# A nanobody on the surface of an Enterococcus Nudix protein

The surface this nanobody covered was a patchwork: a short strand carrying aromatic side chains, a loop tryptophan, a stretch of polar loop and the edge of a helix. It belongs to the target, a Nudix hydrolase domain-containing protein from Enterococcus.

Target sequence: MTRSFPVQLTCMCLIRNQRNEVLIQDRQKKDWPGWTFPGGHVEATESMTEAVIREIKEETGLIIAPKLMGIAEWLNKSDGSRELCGIFLAQVTTEPTVMTEGRLFWLPEKELSQVKLAGTLSDVLPVFYGEKTQYFQDNRP

Starting nanobody: DVQLQASGGGSVQAGGSLRLSCVASQNIFSTNAAGWYRQVPGSQRERVALISTSNTDYAGSVEGRFTISRDNAKNSIYLQMNNLKPEDSAVYYCRAQNRRTYWGQGTQVTVSS

Structure prediction before any mutation:
Amino acid sequence: MTRSFPVQLTCMCLIRNQRNEVLIQDRQKKDWPGWTFPGGHVEATESMTEAVIREIKEETGLIIAPKLMGIAEWLNKSDGSRELCGIFLAQVTTEPTVMTEGRLFWLPEKELSQVKLAGTLSDVLPVFYGEKTQYFQDNRP
Amino acid sequence: DVQLQASGGGSVQAGGSLRLSCVASQNIFSTNAAGWYRQVPGSQRERVALISTSNTDYAGSVEGRFTISRDNAKNSIYLQMNNLKPEDSAVYYCRAQNRRTYWGQGTQVTVSS
Repeated sequence: MTRSFPVQLTCMCLIRNQRNEVLIQDRQKKDWPGWTFPGGHVEATESMTEAVIREIKEETGLIIAPKLMGIAEWLNKSDGSRELCGIFLAQVTTEPTVMTEGRLFWLPEKELSQVKLAGTLSDVLPVFYGEKTQYFQDNRP
Repeated sequence: DVQLQASGGGSVQAGGSLRLSCVASQNIFSTNAAGWYRQVPGSQRERVALISTSNTDYAGSVEGRFTISRDNAKNSIYLQMNNLKPEDSAVYYCRAQNRRTYWGQGTQVTVSS
């Protein structure tokens, strides 16, 4: 039995502004379509924290000081893949400068539990809010 | 700067239909989130319907009766309101945002029983 297996390392960040709103990304990919939080993949030469800072700057122009709140994992692909996602929280005082055409919008935070979020993101919210440190979903057939 | 012009309000009897329109002075709806909110005097504006590039979302009180749509060629969004009820009476505001948030001036909907 090997001690290693492939994992997709990702990150995402719940970003708040000074108006009690959170930044939503309208994701149009076939995988995980819908309303989600900005984020992306972790590159081989960076930490998860470095990745989330880079991804948010690239997608929104925002410079964040993120706090790691926990992790989320999905084991649900027919190809046996696993995703490990760093779950981050950040507060900003500036507006996105570069990615409005990338389908970003502010949603009042009170609405977050009422709108339909992509995939299982609604079930990950307790990690974003510090109520749990981990989310795990096993949807293998 | 973006100007939003809402129209289509009016008076109808319960069970009737209305279609609201919101026209933007420049292209904002094709790549940005937009929506409709409503307000009764003395209350906060409440979400009615939101549309993003690939998704829509409705308040539970209007789901199945209201439909938001977009026509990028006319720089417009719409709200089709069917089976109207007296509790739907309000001023309806369209909203759009890019780096800033823009509101229309509102259009009154009055539903009589």

Residues are numbered sequentially along each chain, without an antibody numbering scheme. All structures and binding effects here are model predictions, and experiments might show something different.

At the start, the binder's CDR2 loop lay against the target's Asp26 and Trp35, while CDR1 and CDR3 met the target's Phe105. The binder's framework residue Arg47 formed a salt bridge with Glu111 in the target's helix. A script chose the mutations, and each mutant was built on and compared with the best design so far, here called the working design.

## The CDR2 loop

The first mutant changed the binder's Asp57 to Tyr. The aspartate had rested against the target's Trp35 and Val115 and hydrogen bonded to the backbone of Lys116. For this binder, the mutation was predicted to hinder binding severely. No reliable pose emerged, so the tyrosine's contacts were unknown. A bulky ring may simply not fit where a short carboxylate had reached the target's backbone.

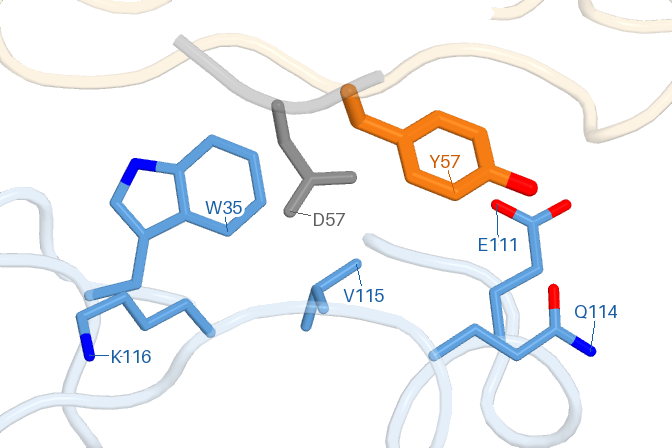
Asp57 to Tyr near the target's Trp35, Val115 and Lys116, with the old side chain in gray, the new one in orange and target residues in blue. In every panel, a dashed line is a polar contact in that particular model; the text counts only contacts that most of the models share.

Next came Ser54 to Arg. This binder serine had hydrogen bonded to the target's Asp26 through both backbone and side chain, and it touched Gln28. The mutation was computed to be affinity-neutral. Arginine kept the backbone bond and the Gln28 contact, but gave up the side-chain bond and brought its positive charge near the target's Arg103. Elsewhere, the binder's Arg95 gained a bond to the target's Trp106 backbone. Gains and losses may have cancelled, and Ser54 stayed.

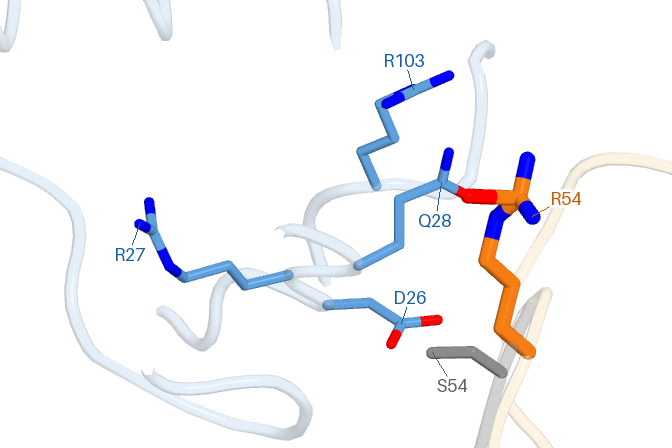
Ser54 to Arg beside the target's Asp26, Gln28 and Arg103.

## CDR3 and the aromatic strand

In CDR3, the binder's Gln97 was changed to Trp. The glutamine had lain on the target's Phe105 and hydrogen bonded to the backbone of Trp106. The modelled interface was plausibly more stable afterwards. Tryptophan preserved both interactions and also leaned on Trp106. In CDR2, the binder's Thr53 gained hydrogen bonds to the target's Asp26 and Gln28, while Asn55 lost its bond to Asp26. An indole probably suits this strand because it offers a broad nonpolar face and can still donate a hydrogen bond. This mutant became the working design.

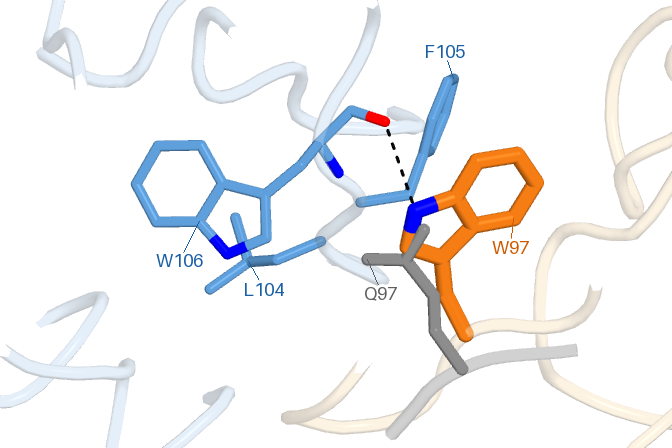
Gln97 to Trp against the target's Leu104, Phe105 and Trp106.

A double mutant then combined Arg95 to Tyr with Trp97 to Ile. The binder's Arg95 had formed a salt bridge with the target's Glu21, and Trp97 had covered Phe105 and Trp106. Predicted binding showed a large loss relative to the working design, and the pose was too uncertain to interpret. Tyrosine cannot form a salt bridge, and isoleucine has neither a ring nor a side-chain hydrogen bond donor, but the blame could not be divided between them. Both were discarded.

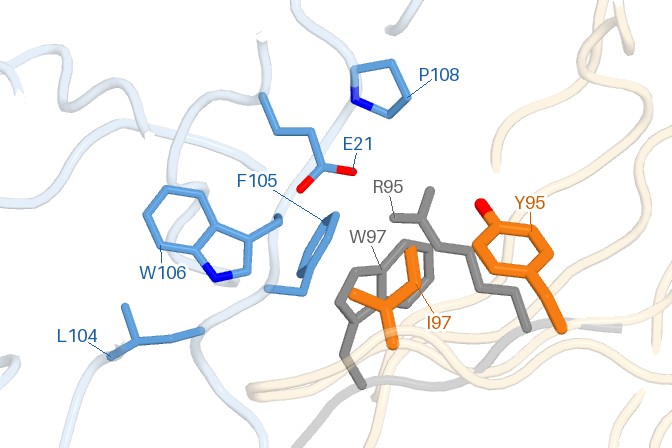
Arg95 to Tyr and Trp97 to Ile, with the target's Glu21, Phe105 and Trp106.

Another pair joined Ala33 to Val, in CDR1, with Arg99 to Ile, in CDR3. The binder's alanine had touched the target's Phe105, and its arginine had lain along the target's Pro96, Thr97 and Met99. Together, the mutations were predicted to make the nanobody bind much better.

Val33 now reached the target's Trp35 as well as Phe105, and Ile99 settled against the target's Glu95, Pro96 and Trp106. The binder's Ser54 and Asn55 gained hydrogen bonds to the target backbone at Arg27 and Lys116, respectively. Its Thr53 traded its recently gained bonds for packing on Gln28, and its Arg95 salt bridge disappeared. Both new side chains plausibly filled space beside aromatic rings, although neither was tested alone. Both joined Trp97 in the working design.

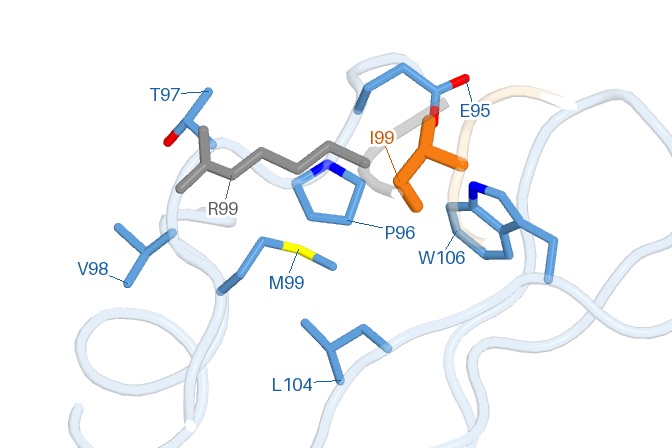
Arg99 to Ile among the target's Glu95, Pro96, Met99 and Trp106.

The neighboring mutation was Asn98 to Ile. This binder asparagine had touched the target's Met99, and its backbone was hydrogen bonded to that of the target's Trp106. The mutant's predicted binding fell far short of the working design's, with no dependable pose. Isoleucine branches right beside the backbone, which may have disfavored the loop shape needed to pair with the strand. Asn98 was retained.

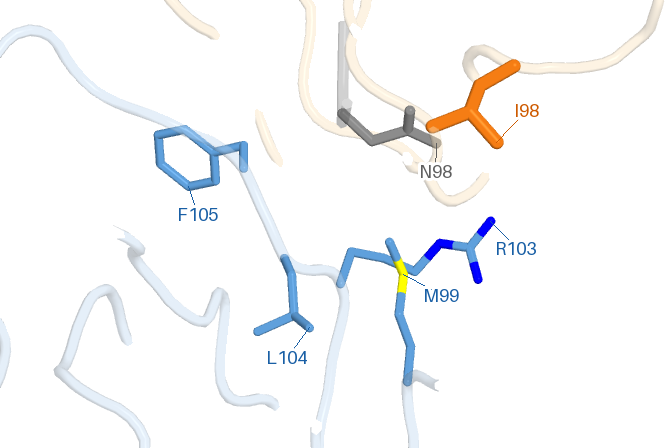
Asn98 to Ile near the target's Met99, Leu104 and Phe105.

## CDR1 and the surroundings of the target's Trp35

The binder's Ser30, a CDR1 residue with no consistent target contact, was changed to Ala. For this binder, the mutation was predicted to be binding-neutral. Alanine made no lasting contact either, so the hydroxyl probably contributed little to the interface. The working design was unchanged.

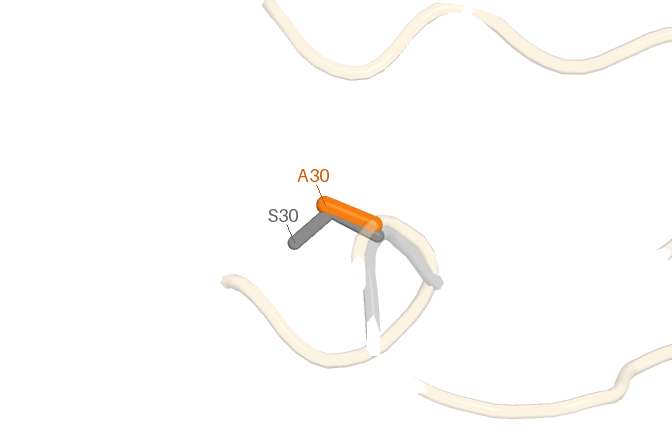
Ser30 to Ala, with no target residue close enough to be drawn.

Back in CDR2, the binder's Asn55 was changed to Lys. The asparagine had rested on the target's Trp35 while hydrogen bonding to the Lys116 backbone. The mutation was computed to be affinity-reducing. Lysine kept both interactions and added packing on Lys116, but the binder's adjacent Ser54 lost its Arg27 bond and its Gln28 contact. The longer side chain may have nudged CDR2 off the target's polar loop, so Asn55 stayed.

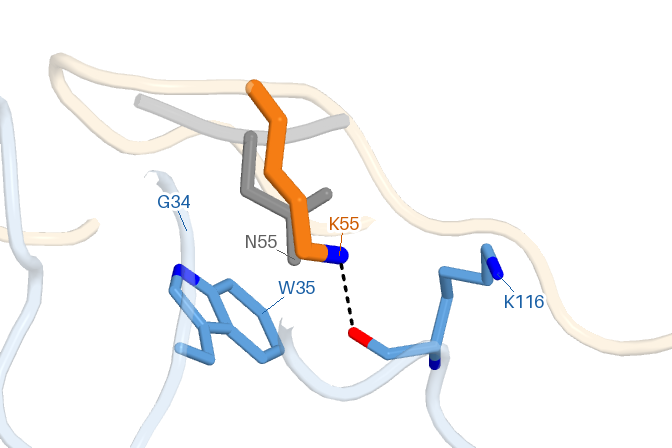
Asn55 to Lys beside the target's Gly34, Trp35 and Lys116.

The following mutant changed Val33 to Met, where the binder's valine had touched both Trp35 and Phe105 of the target. The modelled interface was plausibly much less stable. Methionine met the same rings, yet the binder's Ile99 lost contact with the target's Trp106, and Ser54 lost its Arg27 bond. A space that accommodated alanine and valine was probably too small for methionine, which could have loosened contacts on either side. Valine was kept.

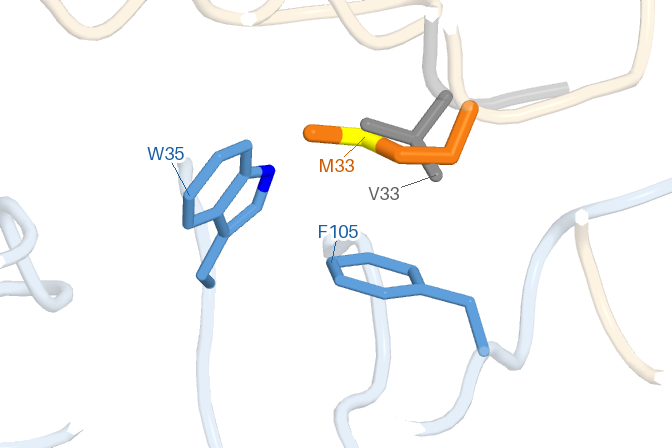
Val33 to Met with the target's Trp35 and Phe105.

Asn55 to Ile revisited the binder residue that linked the target's Trp35 and Lys116 backbone. The predicted result was a large loss of binding against the working design. Isoleucine touched both residues but could not make the side-chain hydrogen bond. The binder's Thr53 and Thr56 picked up bonds, while Ser54 lost its backbone bond to the target's Asp26 and its bond to Arg27. The new bonds apparently did not make up for those lost, and the mutation was dropped.

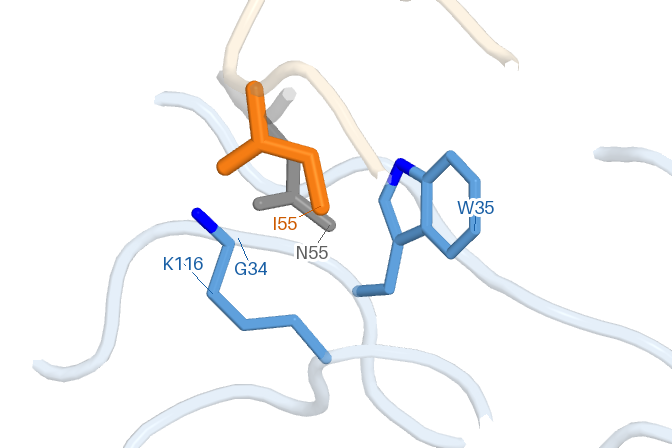
Asn55 to Ile next to the target's Gly34, Trp35 and Lys116.

In CDR1, the binder's Thr31 had only grazed the target's Arg103, and it was changed to Glu. The nanobody was predicted to bind no differently. Glutamate formed a salt bridge with Arg103, while the binder's Ser54 lost its Gln28 contact. Charge pairs at an interface edge compete with water and often bring little net benefit, which may explain the tie. Thr31 remained.

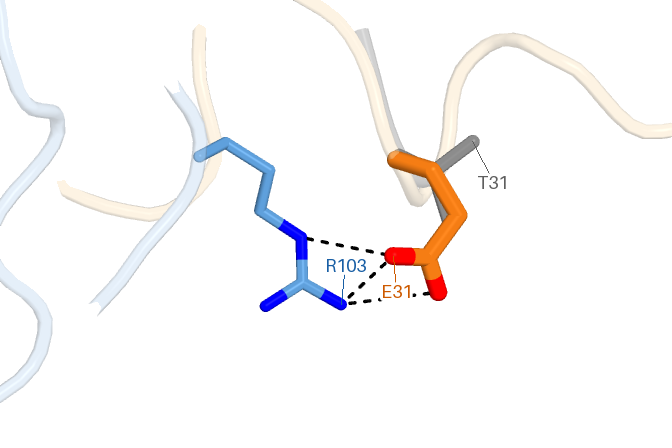
Thr31 to Glu beside the target's Arg103.

## Across the binding loops

Ser30 to Asn was then paired with Ile99 to Asn. The binder's serine had no regular partner, whereas its isoleucine had nestled against the target's Glu95, Pro96 and Trp106. This mutant's predicted binding badly underperformed the working design's. Asn30 remained out of steady contact, and Asn99 only brushed the target's loop, no longer reaching Trp106. The binder's Arg95 salt bridge returned and its Trp97 gained packing on Trp106, but Ser54 lost much of its hold. Lost hydrophobic packing at binder position 99 was the likelier cause, though the pairing left that unproven. Neither mutation was kept.

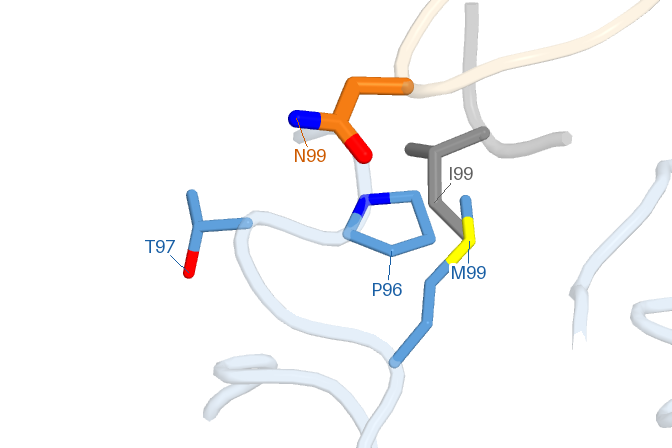
Ile99 to Asn near the target's Pro96, Thr97 and Met99, with the old binder laid onto the new pose.

Asn98 to Thr returned to the binder residue that touched the target's Met99 and paired with the Trp106 backbone. For this binder, the mutation was predicted to hinder binding greatly. The nanobody shifted on the target, the backbone pairing vanished, and threonine barely reached the target's Met99 and Leu104. Hydrogen bonds were also reshuffled in CDR1 and CDR2. Threonine is polar but branches like isoleucine, which suggests that shape was the trouble in both cases. Asn98 stayed.

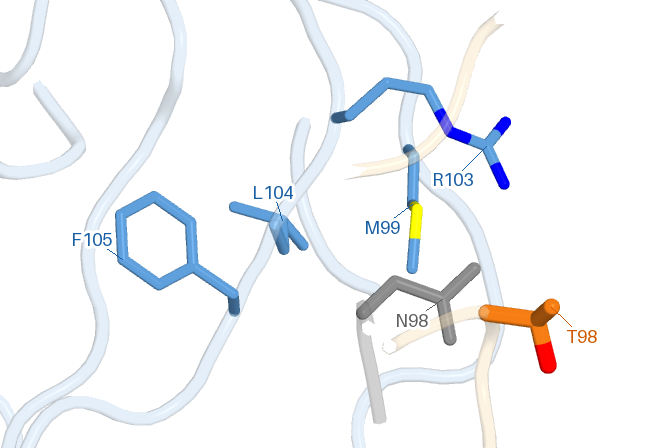
Asn98 to Thr near the target's Met99, Leu104 and Phe105.

The next mutation, Asn55 to Trp, again replaced the binder side chain resting on the target's Trp35 and bonded to its Lys116 backbone. It was computed to be strongly affinity-reducing. The indole lay on the target's Gly34 and Trp35, the Lys116 bond was gone, and the pose moved. As with lysine and isoleucine here, the binder's Ser54 lost its Arg27 bond. A compact polar residue seemed to seat CDR2 best, and asparagine was retained.

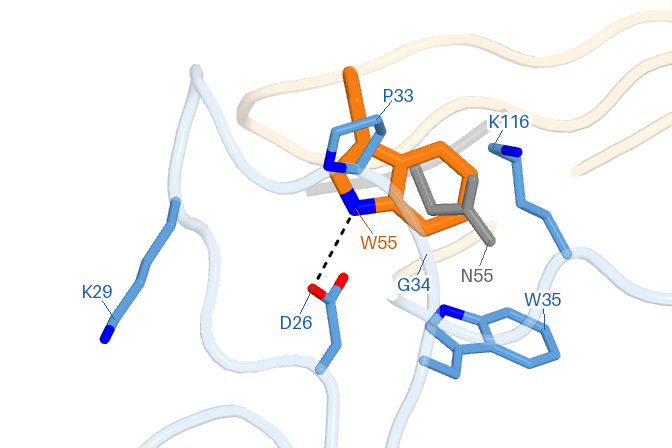
Asn55 to Trp among the target's Gly34, Trp35 and Lys116.

Ser30 to Ala then reappeared alongside Thr53 to Gln. The binder's serine had no stable contact, while its threonine touched the target's Gln28 and bonded to Asp26 through its backbone. The modelled interface was plausibly as stable as before. Ala30 found no partner, and Gln53 reproduced the threonine's contacts, probably because a backbone bond asks little of the side chain. Neither was adopted.

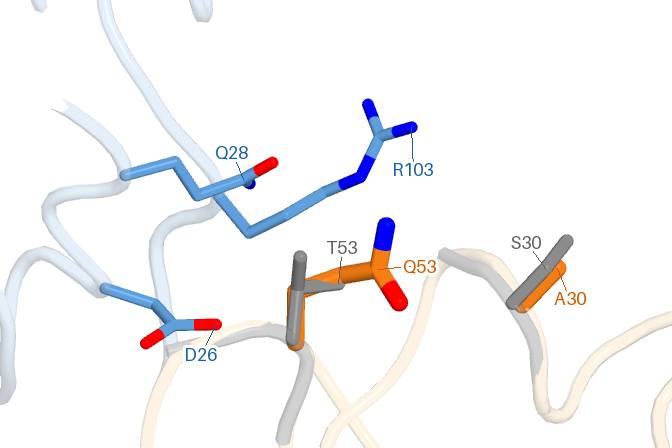
Thr53 to Gln and Ser30 to Ala, with the target's Asp26, Gln28 and Arg103.

Asp57 to Met replaced the binder aspartate that touched the target's Trp35 and Val115 and bonded to its Lys116 backbone. Predicted binding showed a large loss relative to the working design. Methionine lay against all of these residues but made no hydrogen bond. The binder's Arg47 also lost contact with Val115, and Ser54 lost bonds to the target's Asp26 and Arg27. Taken with the tyrosine mutant, this suggested a site that needs a short polar side chain. Asp57 stayed.

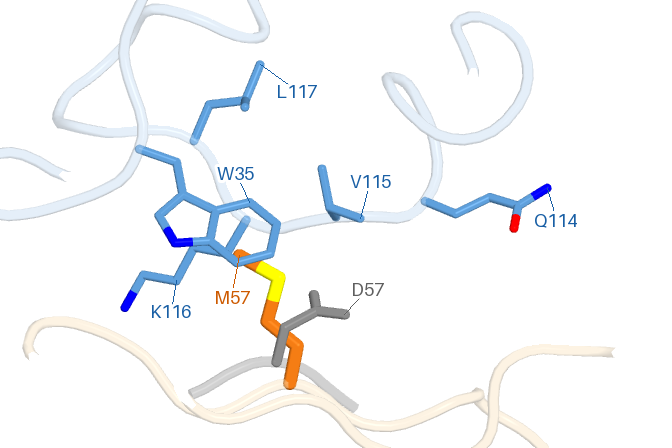
Asp57 to Met against the target's Trp35, Val115 and Lys116.

## The whole interface

The best design overall carried Ala33 to Val, Gln97 to Trp and Arg99 to Ile. It was predicted to bind far better than the starting nanobody, with a confidently modelled interface.

Final nanobody: DVQLQASGGGSVQAGGSLRLSCVASQNIFSTNVAGWYRQVPGSQRERVALISTSNTDYAGSVEGRFTISRDNAKNSIYLQMNNLKPEDSAVYYCRAWNIRTYWGQGTQVTVSS

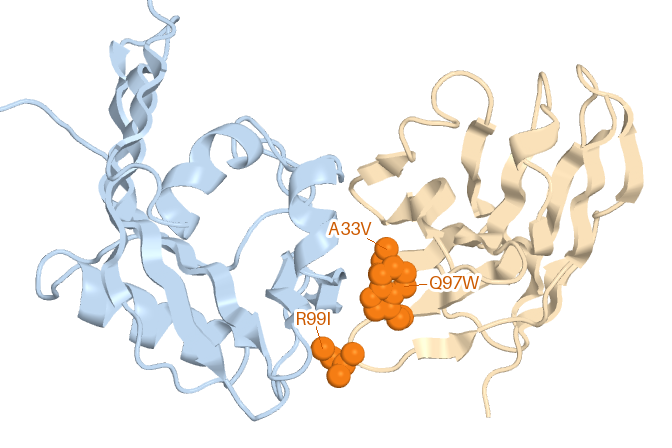
The final complex, with the target in pale blue, the binder in pale orange and side chains that differ from the start as orange spheres.

The predictions favor well-fitted nonpolar cover over the target's Trp35, Phe105 and Trp106. On the binder, that means a large aromatic that can donate a hydrogen bond at position 97, a small hydrophobe at 33 and a branched one at 99, with the last two supported as a pair. Between Trp97 and Ile99, they favor Asn98, whose backbone pairs with the target's strand.

In CDR2, they favor short polar side chains: Asn55 and Asp57 to hold the target's Lys116 backbone, and Ser52 and Ser54 to meet its Asp26. The binder's Leu50 on Trp35 and its Arg47 salt bridge to Glu111 complete the interface, though neither was varied. Binder positions 30, 31, 53 and 54 each tolerated a substitution without predicted gain. The changes to avoid are a long side chain at 33, branching next to the backbone at 98, probably a small polar residue at 99, and larger or greasier replacements at 55 and 57.